The target is a copper chaperone from Dyadobacter, possibly a single domain of it.

Target sequence: MNDNLLNQAFILVFRTSINRKKDVRLLMPMLNACPEIINWHVDITDIDNVLRIESTHPDCLSVIEKIKQAGYMCEELNY

Starting binder sequence: HLSKKERRRRVIQQLQELIEKEEGLSDRRRALAEKMIQELHRENIDPRSAEGRRIKSKLKQYFKKNAKEVERIFEELAAIQ

Modelled complex:
């Protein structure tokens, strides 16, 4: 039985230009279709439109390229 | 009988619990704290290393109301090494 919350998926955090509800709706089918993405959320009220992704894969590049191909800025947000 | 790995995991889990306790934590800071705590665990970062001290400093900044608890947890983590 899984009792370790730290065994959760990789947390990937990005700053983006996804700043409208219609942008989120346009991206939703693509993001929901990615098998490596478990959950995702965009805070369009954040000044950097922060995108948080729970992923089975640790690499940010796949996400960055997908968001860029859809026409939005996307880069890893670091602490 | 708990291994070093299990003792370390349980101590680091206390940092995750602070995410739930810290009032006023923005979505941005919550996500970054989750990322930092996960990296601390998965990369087996030494809490006394430059990288470990940087993570501690950032978590104390994010968890302002619980900064003393962050400090205590990092001391406990260091004692396991």
């Amino acid at each position: 039985m899984n009792d370790n919350l730290l065994n959760q998926a990789f947390i990937l955090v990005f700053r983006t230009s996804i700043n409208r509800k219609k942008d989120v709706r346009l991206l939703m089918p693509m993001l929901n279709a990615c098998p490596e993405i478990i959950n995702w959320h965009v805070d369009i009220t954040d000044i950097d439109n922060v995108l948080r992704i729970e992923s089975t894969h640790p690499d940010c590049l796949s996400v960055i390229e997908k968001i860029k191909q859809a026409g939005y800025m996307c880069e890893e947000l670091n602490y | 009988h708990l291994s070093k790995k299990e003792r370390r995991r349980r101590v680091i889990q206390q940092l995750q619990e602070l995410i739930e306790k810290e009032e006023g934590l923005s979505d941005r800071r919550r996500a970054l704290a989750e990322k930092m705590i996960q990296e601390l665990h998965r990369e087996n970062i030494d809490p006394r290393s430059a990288e470990g001290r940087r993570i501690k400093s950032k978590l104390k900044q994010y968890f302002k109301k619980n900064a003393k608890e962050v400090e205590r947890i990092f001391e406990e983590l260091a004692a396991i090494q």

Every structure and every effect on binding described here comes from a computational prediction rather than a measurement.

## Methionine at 28

What happens with methionine in place of Arg28, in the binder's second helix? The change is predicted to be beneficial, and this candidate becomes the parent, the design on which further changes are made.

Arginine forms salt bridges with the target's Asp46 and Asp48 and rests against Val50. Methionine gives these up to touch the target's Leu77. That nonpolar pairing may help, but contacts also shift farther along the helix, so the cause is uncertain.

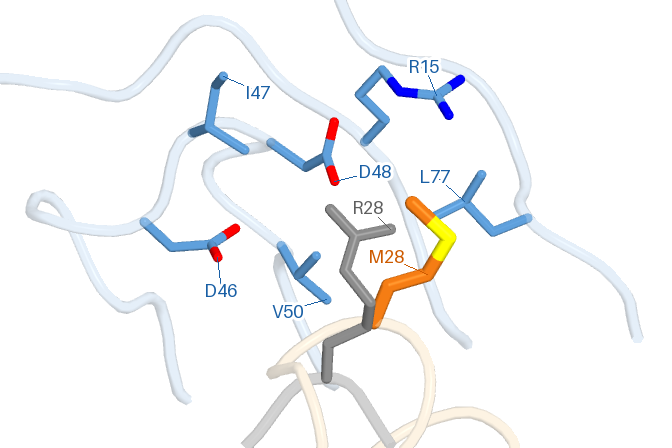
Methionine (orange) in place of Arg28 (gray), with target residues including Asp46, Asp48, Val50 and Leu77 in blue. Only one of the repeated predictions is pictured each time, with dashes for its possible hydrogen bonds; a bond that most other predictions lack is treated as absent in the text.

## Phenylalanine at 27

How does the binder fare with phenylalanine in place of the neighboring Asp27? This is predicted to be beneficial, and Phe27 joins Met28 in the new parent.

Aspartate holds a negative charge close to the target's Asp43 and Asp46. The uncharged ring lies against the target's His41, Asp43, Val50 and Arg52, probably relieving repulsion while covering more surface.

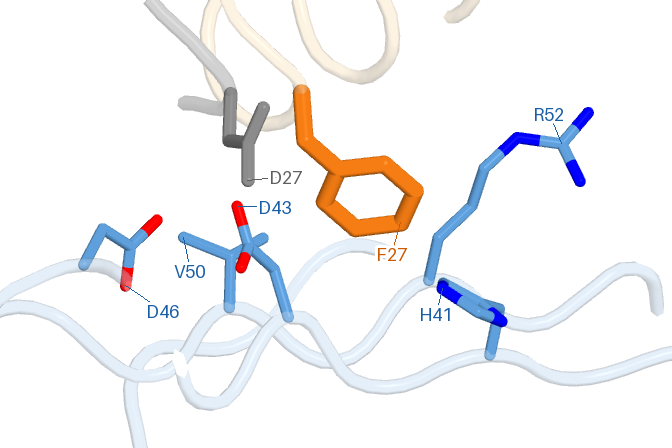
Phenylalanine in place of Asp27, beside the target's His41, Asp43, Asp46, Val50 and Arg52.

## Tyrosine at 41

What does tyrosine do in place of the binder's His41, late in the second helix? Its predicted effect is neutral, so the parent stays.

Histidine has no consistent partner in this parent, whereas tyrosine reaches the target's Leu6. An added contact does not necessarily make a better design.

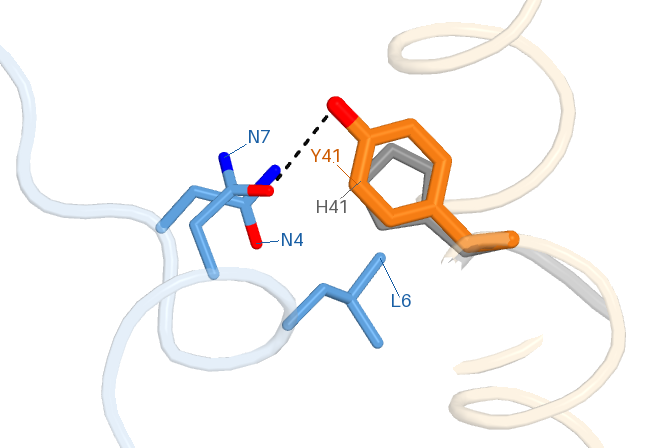
Tyrosine in place of the binder's His41, near the target's Asn4, Leu6 and Asn7.

## Lysine at 9, arginine at 28

What follows from lysine in place of Arg9, in the first helix, together with arginine in place of Met28? The pair is predicted to be beneficial, and both changes pass into the parent alongside Phe27.

Arg9 has no lasting contact, but lysine touches the target's Leu6 and hydrogen-bonds to Asn7. The restored Arg28 leaves the target's Leu77 and regains its salt bridges to Asp46 and Asp48. Arginine may suit this acidic loop better now that the binder's Asp27 is gone, but neither change can be credited separately.

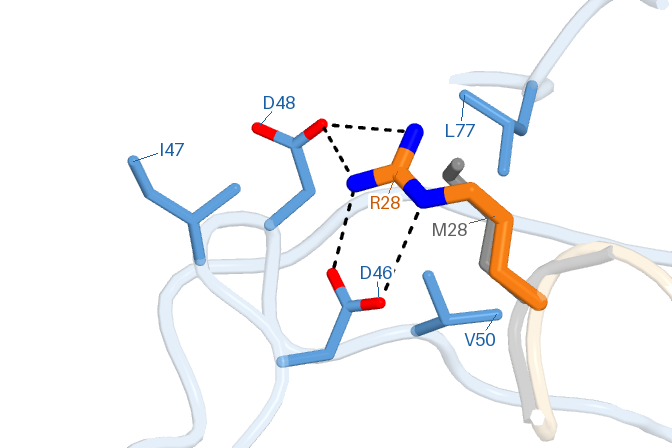
Arginine in place of Met28, with the target's Asp46, Asp48, Val50 and Leu77.

## Leucine at 35, tyrosine at 41

How does the binder's second helix take leucine in place of Lys35 and tyrosine in place of His41? Together they are predicted to be neutral, and neither is kept.

Leucine trades lysine's salt bridge with the target's Glu76 for nonpolar contact with Val13 and Tyr79. At binder position 41, either ring touches the target's Leu6. The gains and losses may roughly cancel.

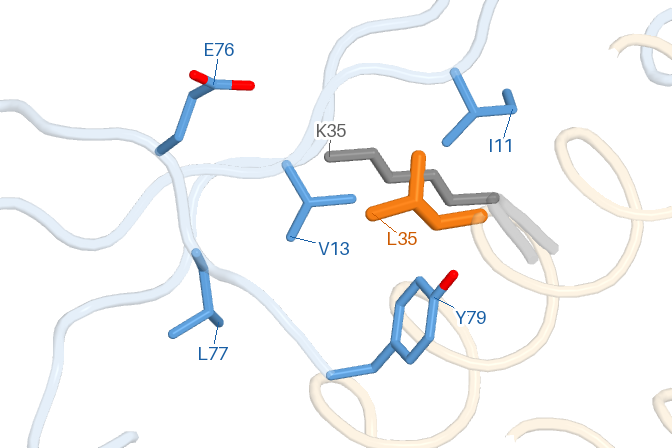
Leucine in place of Lys35, near the target's Val13, Glu76 and Tyr79.

## Isoleucine at 38

What comes of isoleucine in place of Gln38, also in the second helix? The prediction is neutral, and glutamine remains.

Glutamine hydrogen-bonds to the target's backbone at Leu5, Ala9 and Ile11. Isoleucine's side chain cannot do this, but it nestles against Leu5 and Ile11, while the binder's first helix picks up contacts with the target's Met1 and Asp3. These may make up for the lost bonds.

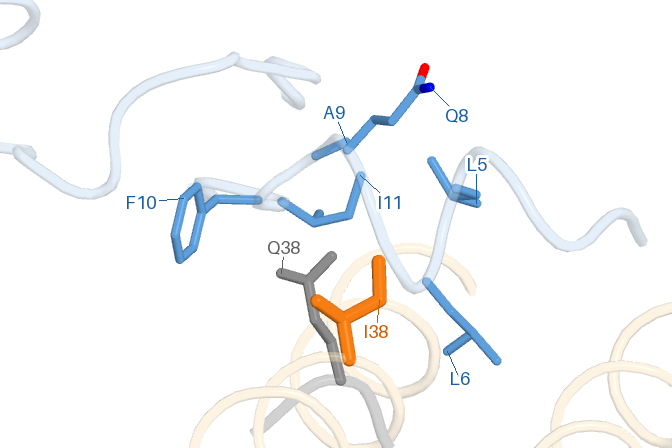
Isoleucine in place of Gln38, with the target's Leu5, Ala9 and Ile11.

## Leucine at 35

What about leucine in place of Lys35 by itself? It is predicted to be neutral, leaving the parent as it is.

The bridge to the target's Glu76 again gives way to contact with Val13 and Tyr79, and the binder's Leu32 loses touch with that same valine. The earlier pairing with Tyr41 therefore does not seem to hide an effect of leucine.

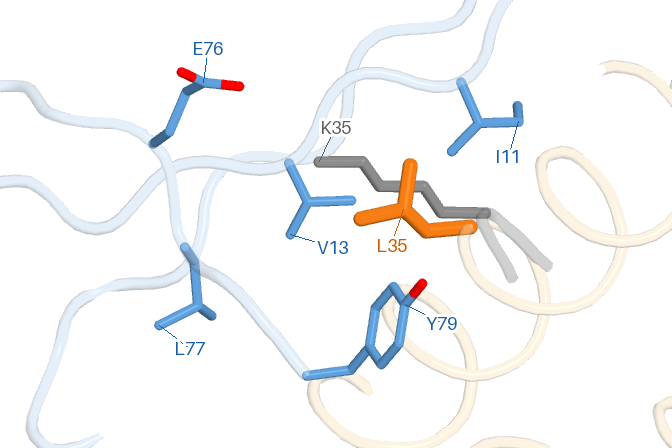
Leucine in place of Lys35, among the target's Ile11, Val13, Glu76, Leu77 and Tyr79.

## Aspartate at 17, histidine at 28

What is the effect of aspartate in place of Glu17 combined with histidine in place of Arg28? This candidate is predicted to be deleterious and is set aside.

Neither acid at position 17, in the binder's first helix, holds on to the target. Histidine hydrogen-bonds to the target's Asp46 and touches Asp48, Val50 and Leu77, but it is mostly uncharged and the salt bridges disappear. That loss is a plausible cause, although aspartate, a poorer helix former than glutamate, could contribute.

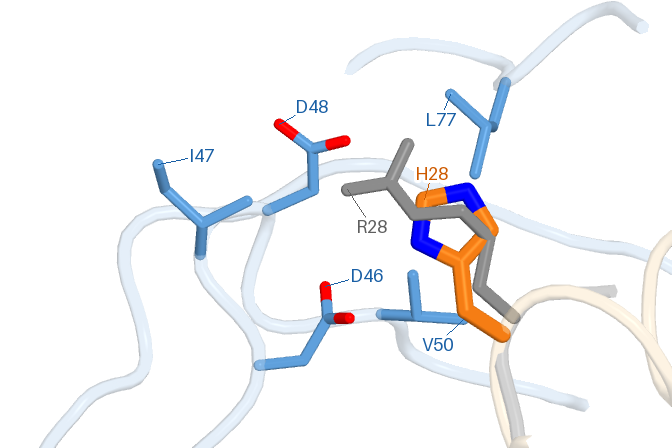
Histidine in place of Arg28, beside the target's Asp46, Asp48, Val50 and Leu77.

## Phenylalanine at 34

How does phenylalanine perform in place of Glu34, midway along the second helix? The predicted effect is deleterious, so the parent keeps glutamate.

Glutamate lies against the target's Leu5 and Ile11 and forms a salt bridge with Arg52. The ring retains only Leu5. New contacts elsewhere, including the binder's Ile37 against the target's Leu6, apparently cannot replace the charge pair.

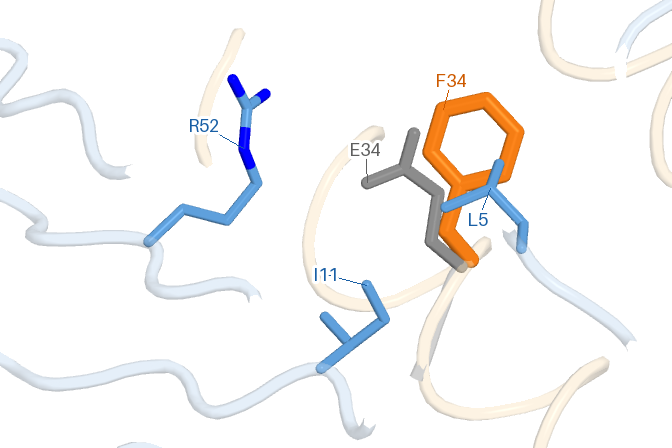
Phenylalanine in place of Glu34, with the target's Leu5, Ile11 and Arg52.

## Histidine at 16

What does histidine in place of Gln16 bring to the first helix? It is predicted to be neutral and is not adopted.

Glutamine touches the target's Leu5 and Leu6, while histidine finds no regular partner. This contact near the start of the target chain seems dispensable.

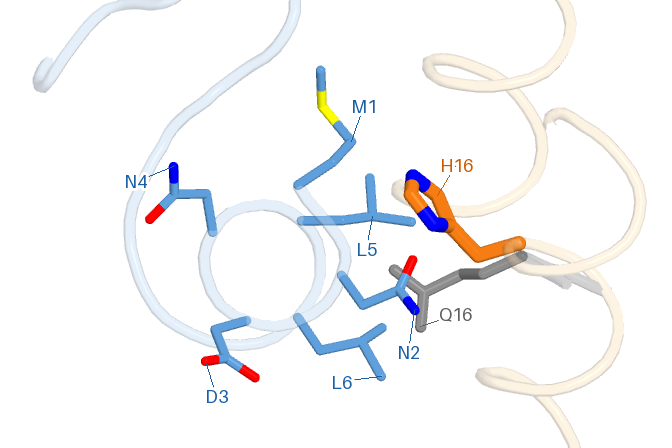
Histidine in place of Gln16, near the target's Met1 through Leu6.

## Valine at 38

How does a candidate with valine in place of Gln38 compare? The change is neutral in the prediction, and the parent stands.

Valine touches the target's Leu5 but makes none of glutamine's backbone hydrogen bonds. The binder's Lys35 settles against the target's Ile11, as it does in the isoleucine candidate, perhaps offsetting part of the loss.

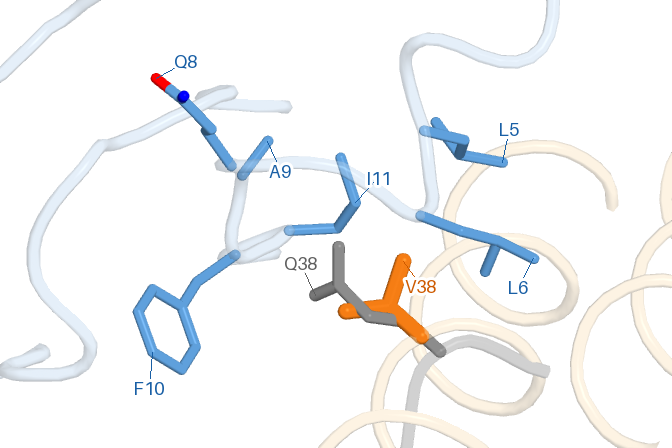
Valine in place of Gln38, alongside the target's Leu5, Ala9 and Ile11.

## Asparagine at 16

What happens with asparagine in place of Gln16? A neutral effect is predicted, and Gln16 stays.

Shorter by one carbon, the amide still reaches the target's Leu5 but no longer Leu6. As with histidine, little appears to depend on this position's contacts.

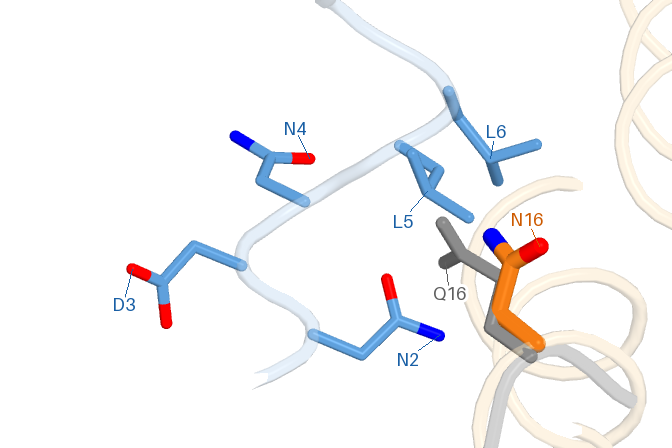
Asparagine in place of Gln16, with the target's Asn4, Leu5 and Leu6.

## Glutamate at 27

What results from glutamate in place of Phe27? The change is predicted to be strongly deleterious, and the parent retains phenylalanine.

The ring's fit against the target's His41, Asp43, Val50 and Arg52 dwindles to a glancing contact with Asp43. Negative charge also returns beside an acidic part of the target. Both acids fare worse than phenylalanine here, probably through a mix of poor packing and repulsion.

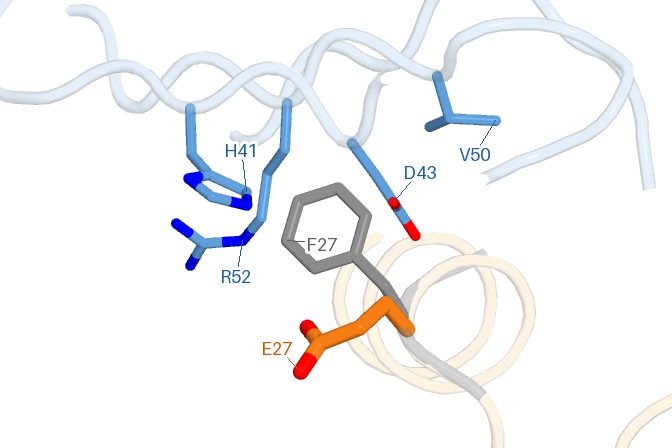
Glutamate in place of Phe27, near the target's His41, Asp43, Val50 and Arg52.

## Phenylalanine at 9

How does the binder respond to phenylalanine in place of Lys9? This is predicted to be neutral, so lysine remains.

The ring lies on the target's Leu5 and Leu6, without lysine's hydrogen bond to Asn7. Meanwhile the binder's Ile12, Gln13 and Gln16 each give up contact with one of those leucines, so packing seems to be redistributed rather than increased.

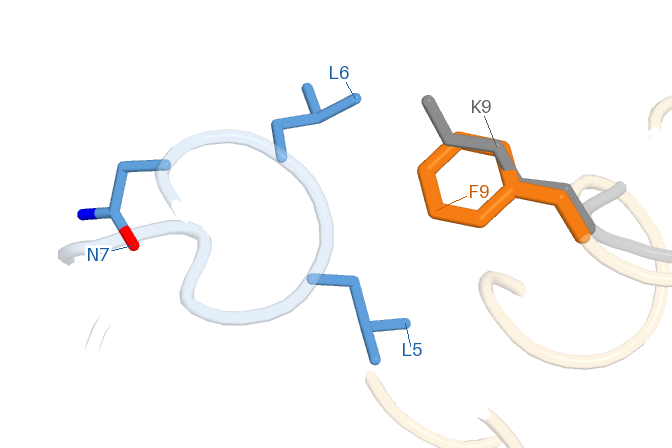
Phenylalanine in place of Lys9, beside the target's Leu5, Leu6 and Asn7.

## Tyrosine at 36

What does tyrosine do in place of Met36, in the second helix? It is predicted to be deleterious and is dropped.

Methionine rests against the target's Tyr79, whereas the new side chain hydrogen-bonds to the backbone of Asn78. The binder's Glu39 also loses its hydrogen bond to Tyr79, and its Arg54 loses contact with that ring. Flexible methionine probably accommodates the target's last residue in a way that a bulky, rigid side chain cannot.

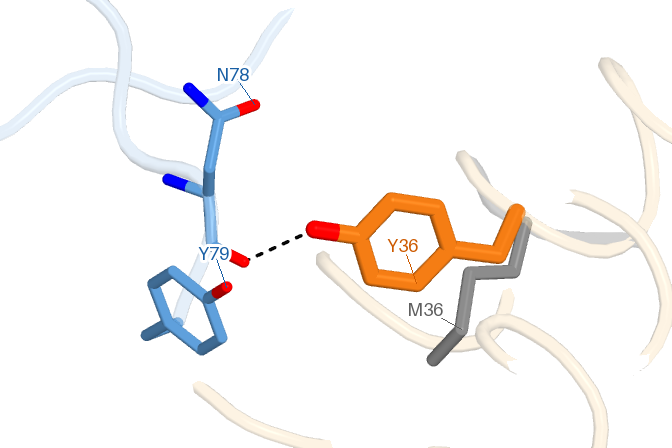
Tyrosine in place of Met36, with the target's Asn78 and Tyr79.

## Glutamine at 17, glycine at 38

What follows from glutamine in place of Glu17 along with glycine in place of Gln38? The combination is predicted to be neutral, and the parent is unchanged.

Binder position 17 still has no consistent partner. Glycine gives up all of Gln38's contacts, and several other binder residues let go of the target's Leu5 or Leu6, while the binder's Leu32 gains the target's Asn78. The contacts do not explain why these losses are tolerated.

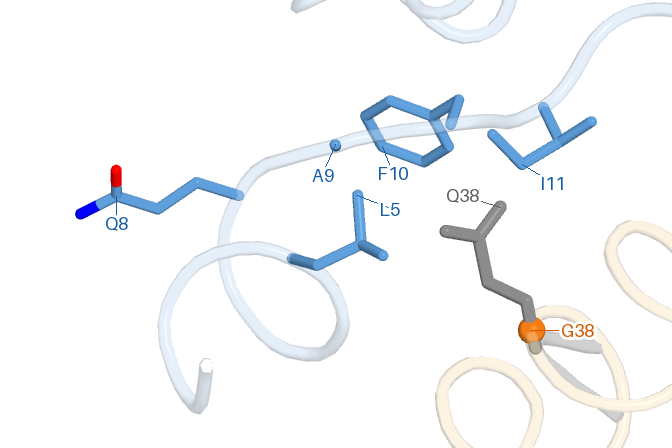
Glycine in place of Gln38, near the target's Leu5, Ala9 and Ile11.

## Histidine at 34

How does histidine fare in place of Glu34? A deleterious effect is predicted, so glutamate stays.

Histidine keeps contact with the target's Ile11 but loses Leu5 and the salt bridge to Arg52. Phenylalanine and histidine preserve different nonpolar contacts here, yet both lack the bridge, which points to the negative charge as the important feature.

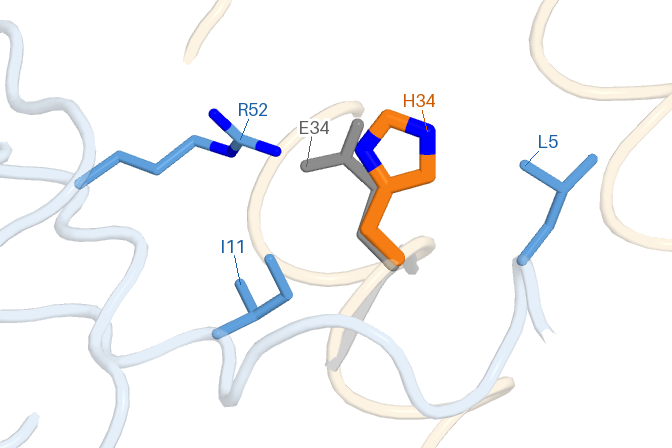
Histidine in place of Glu34, beside the target's Leu5, Ile11 and Arg52.

## Lysines at 13 and 54

What comes of lysine in place of Gln13, in the first helix, plus lysine in place of Arg54, in the third? The pair is predicted to be neutral and is not carried forward.

Lys13 only grazes the target's Asn4, where glutamine touches Leu6. Lys54 rests on the target's Tyr79 just as arginine does. The first contact may matter little, and the second survives a conservative exchange.

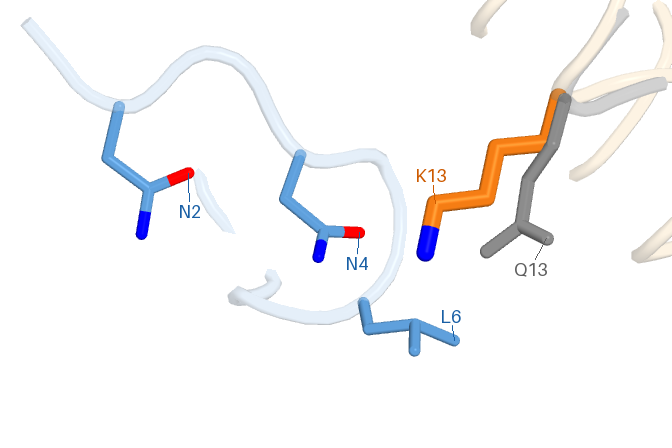
Lysine in place of Gln13, with the target's Asn2, Asn4 and Leu6.

## Leucine at 9

What is the effect of leucine in place of Lys9? The prediction is neutral, and the parent keeps lysine.

Leucine touches the target's Leu5 instead of Leu6 and Asn7, and other first-helix contacts recede as they do with phenylalanine. Lysine's hydrogen bond appears unnecessary, yet a nonpolar side chain offers no evident advantage.

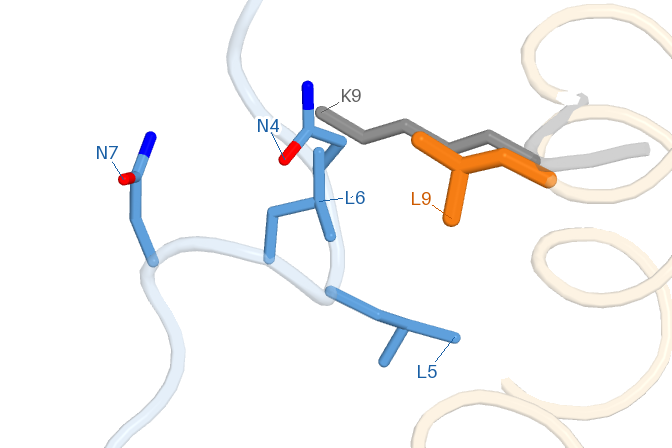
Leucine in place of Lys9, near the target's Leu5, Leu6 and Asn7.

## What the predictions favor

The best design overall is the parent formed by the fourth candidate. It differs from the start by lysine in place of Arg9 and phenylalanine in place of Asp27, with Arg28 restored, and together these changes are predicted to be strongly beneficial.

Final binder sequence: HLSKKERRKRVIQQLQELIEKEEGLSFRRRALAEKMIQELHRENIDPRSAEGRRIKSKLKQYFKKNAKEVERIFEELAAIQ

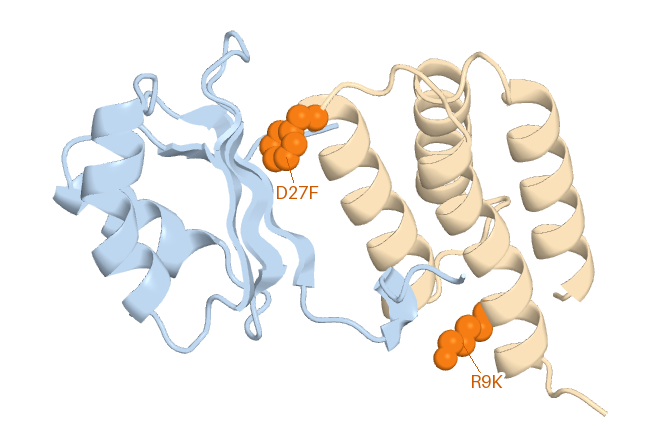
The final complex, with the target in pale blue, the binder in pale orange and the side chains that differ from the start as orange spheres.

The binder's second helix carries most of the modelled interface. The predictions most clearly favor phenylalanine over an acid at position 27, against the target's His41, Asp43, Val50 and Arg52. They also favor glutamate at binder position 34, paired with the target's Arg52, and flexible, nonpolar methionine at 36, against the target's Tyr79. The binder's Leu32, Glu39, Arg54 and Lys58 surround that same ring.

At binder position 28, arginine complements the target's Asp46 and Asp48, but the preference may depend on context, since methionine is favored in the starting design. Binder positions 9, 13, 16, 35, 38, 41 and 54 all touch the target, yet each accepts at least one alternative with no predicted gain or loss.

The predictions argue against an acid at binder position 27, an uncharged ring at 34, tyrosine at 36 and, less certainly, histidine at 28. They show no reward for the more hydrophobic side chains tried near the target's Leu5 and Leu6.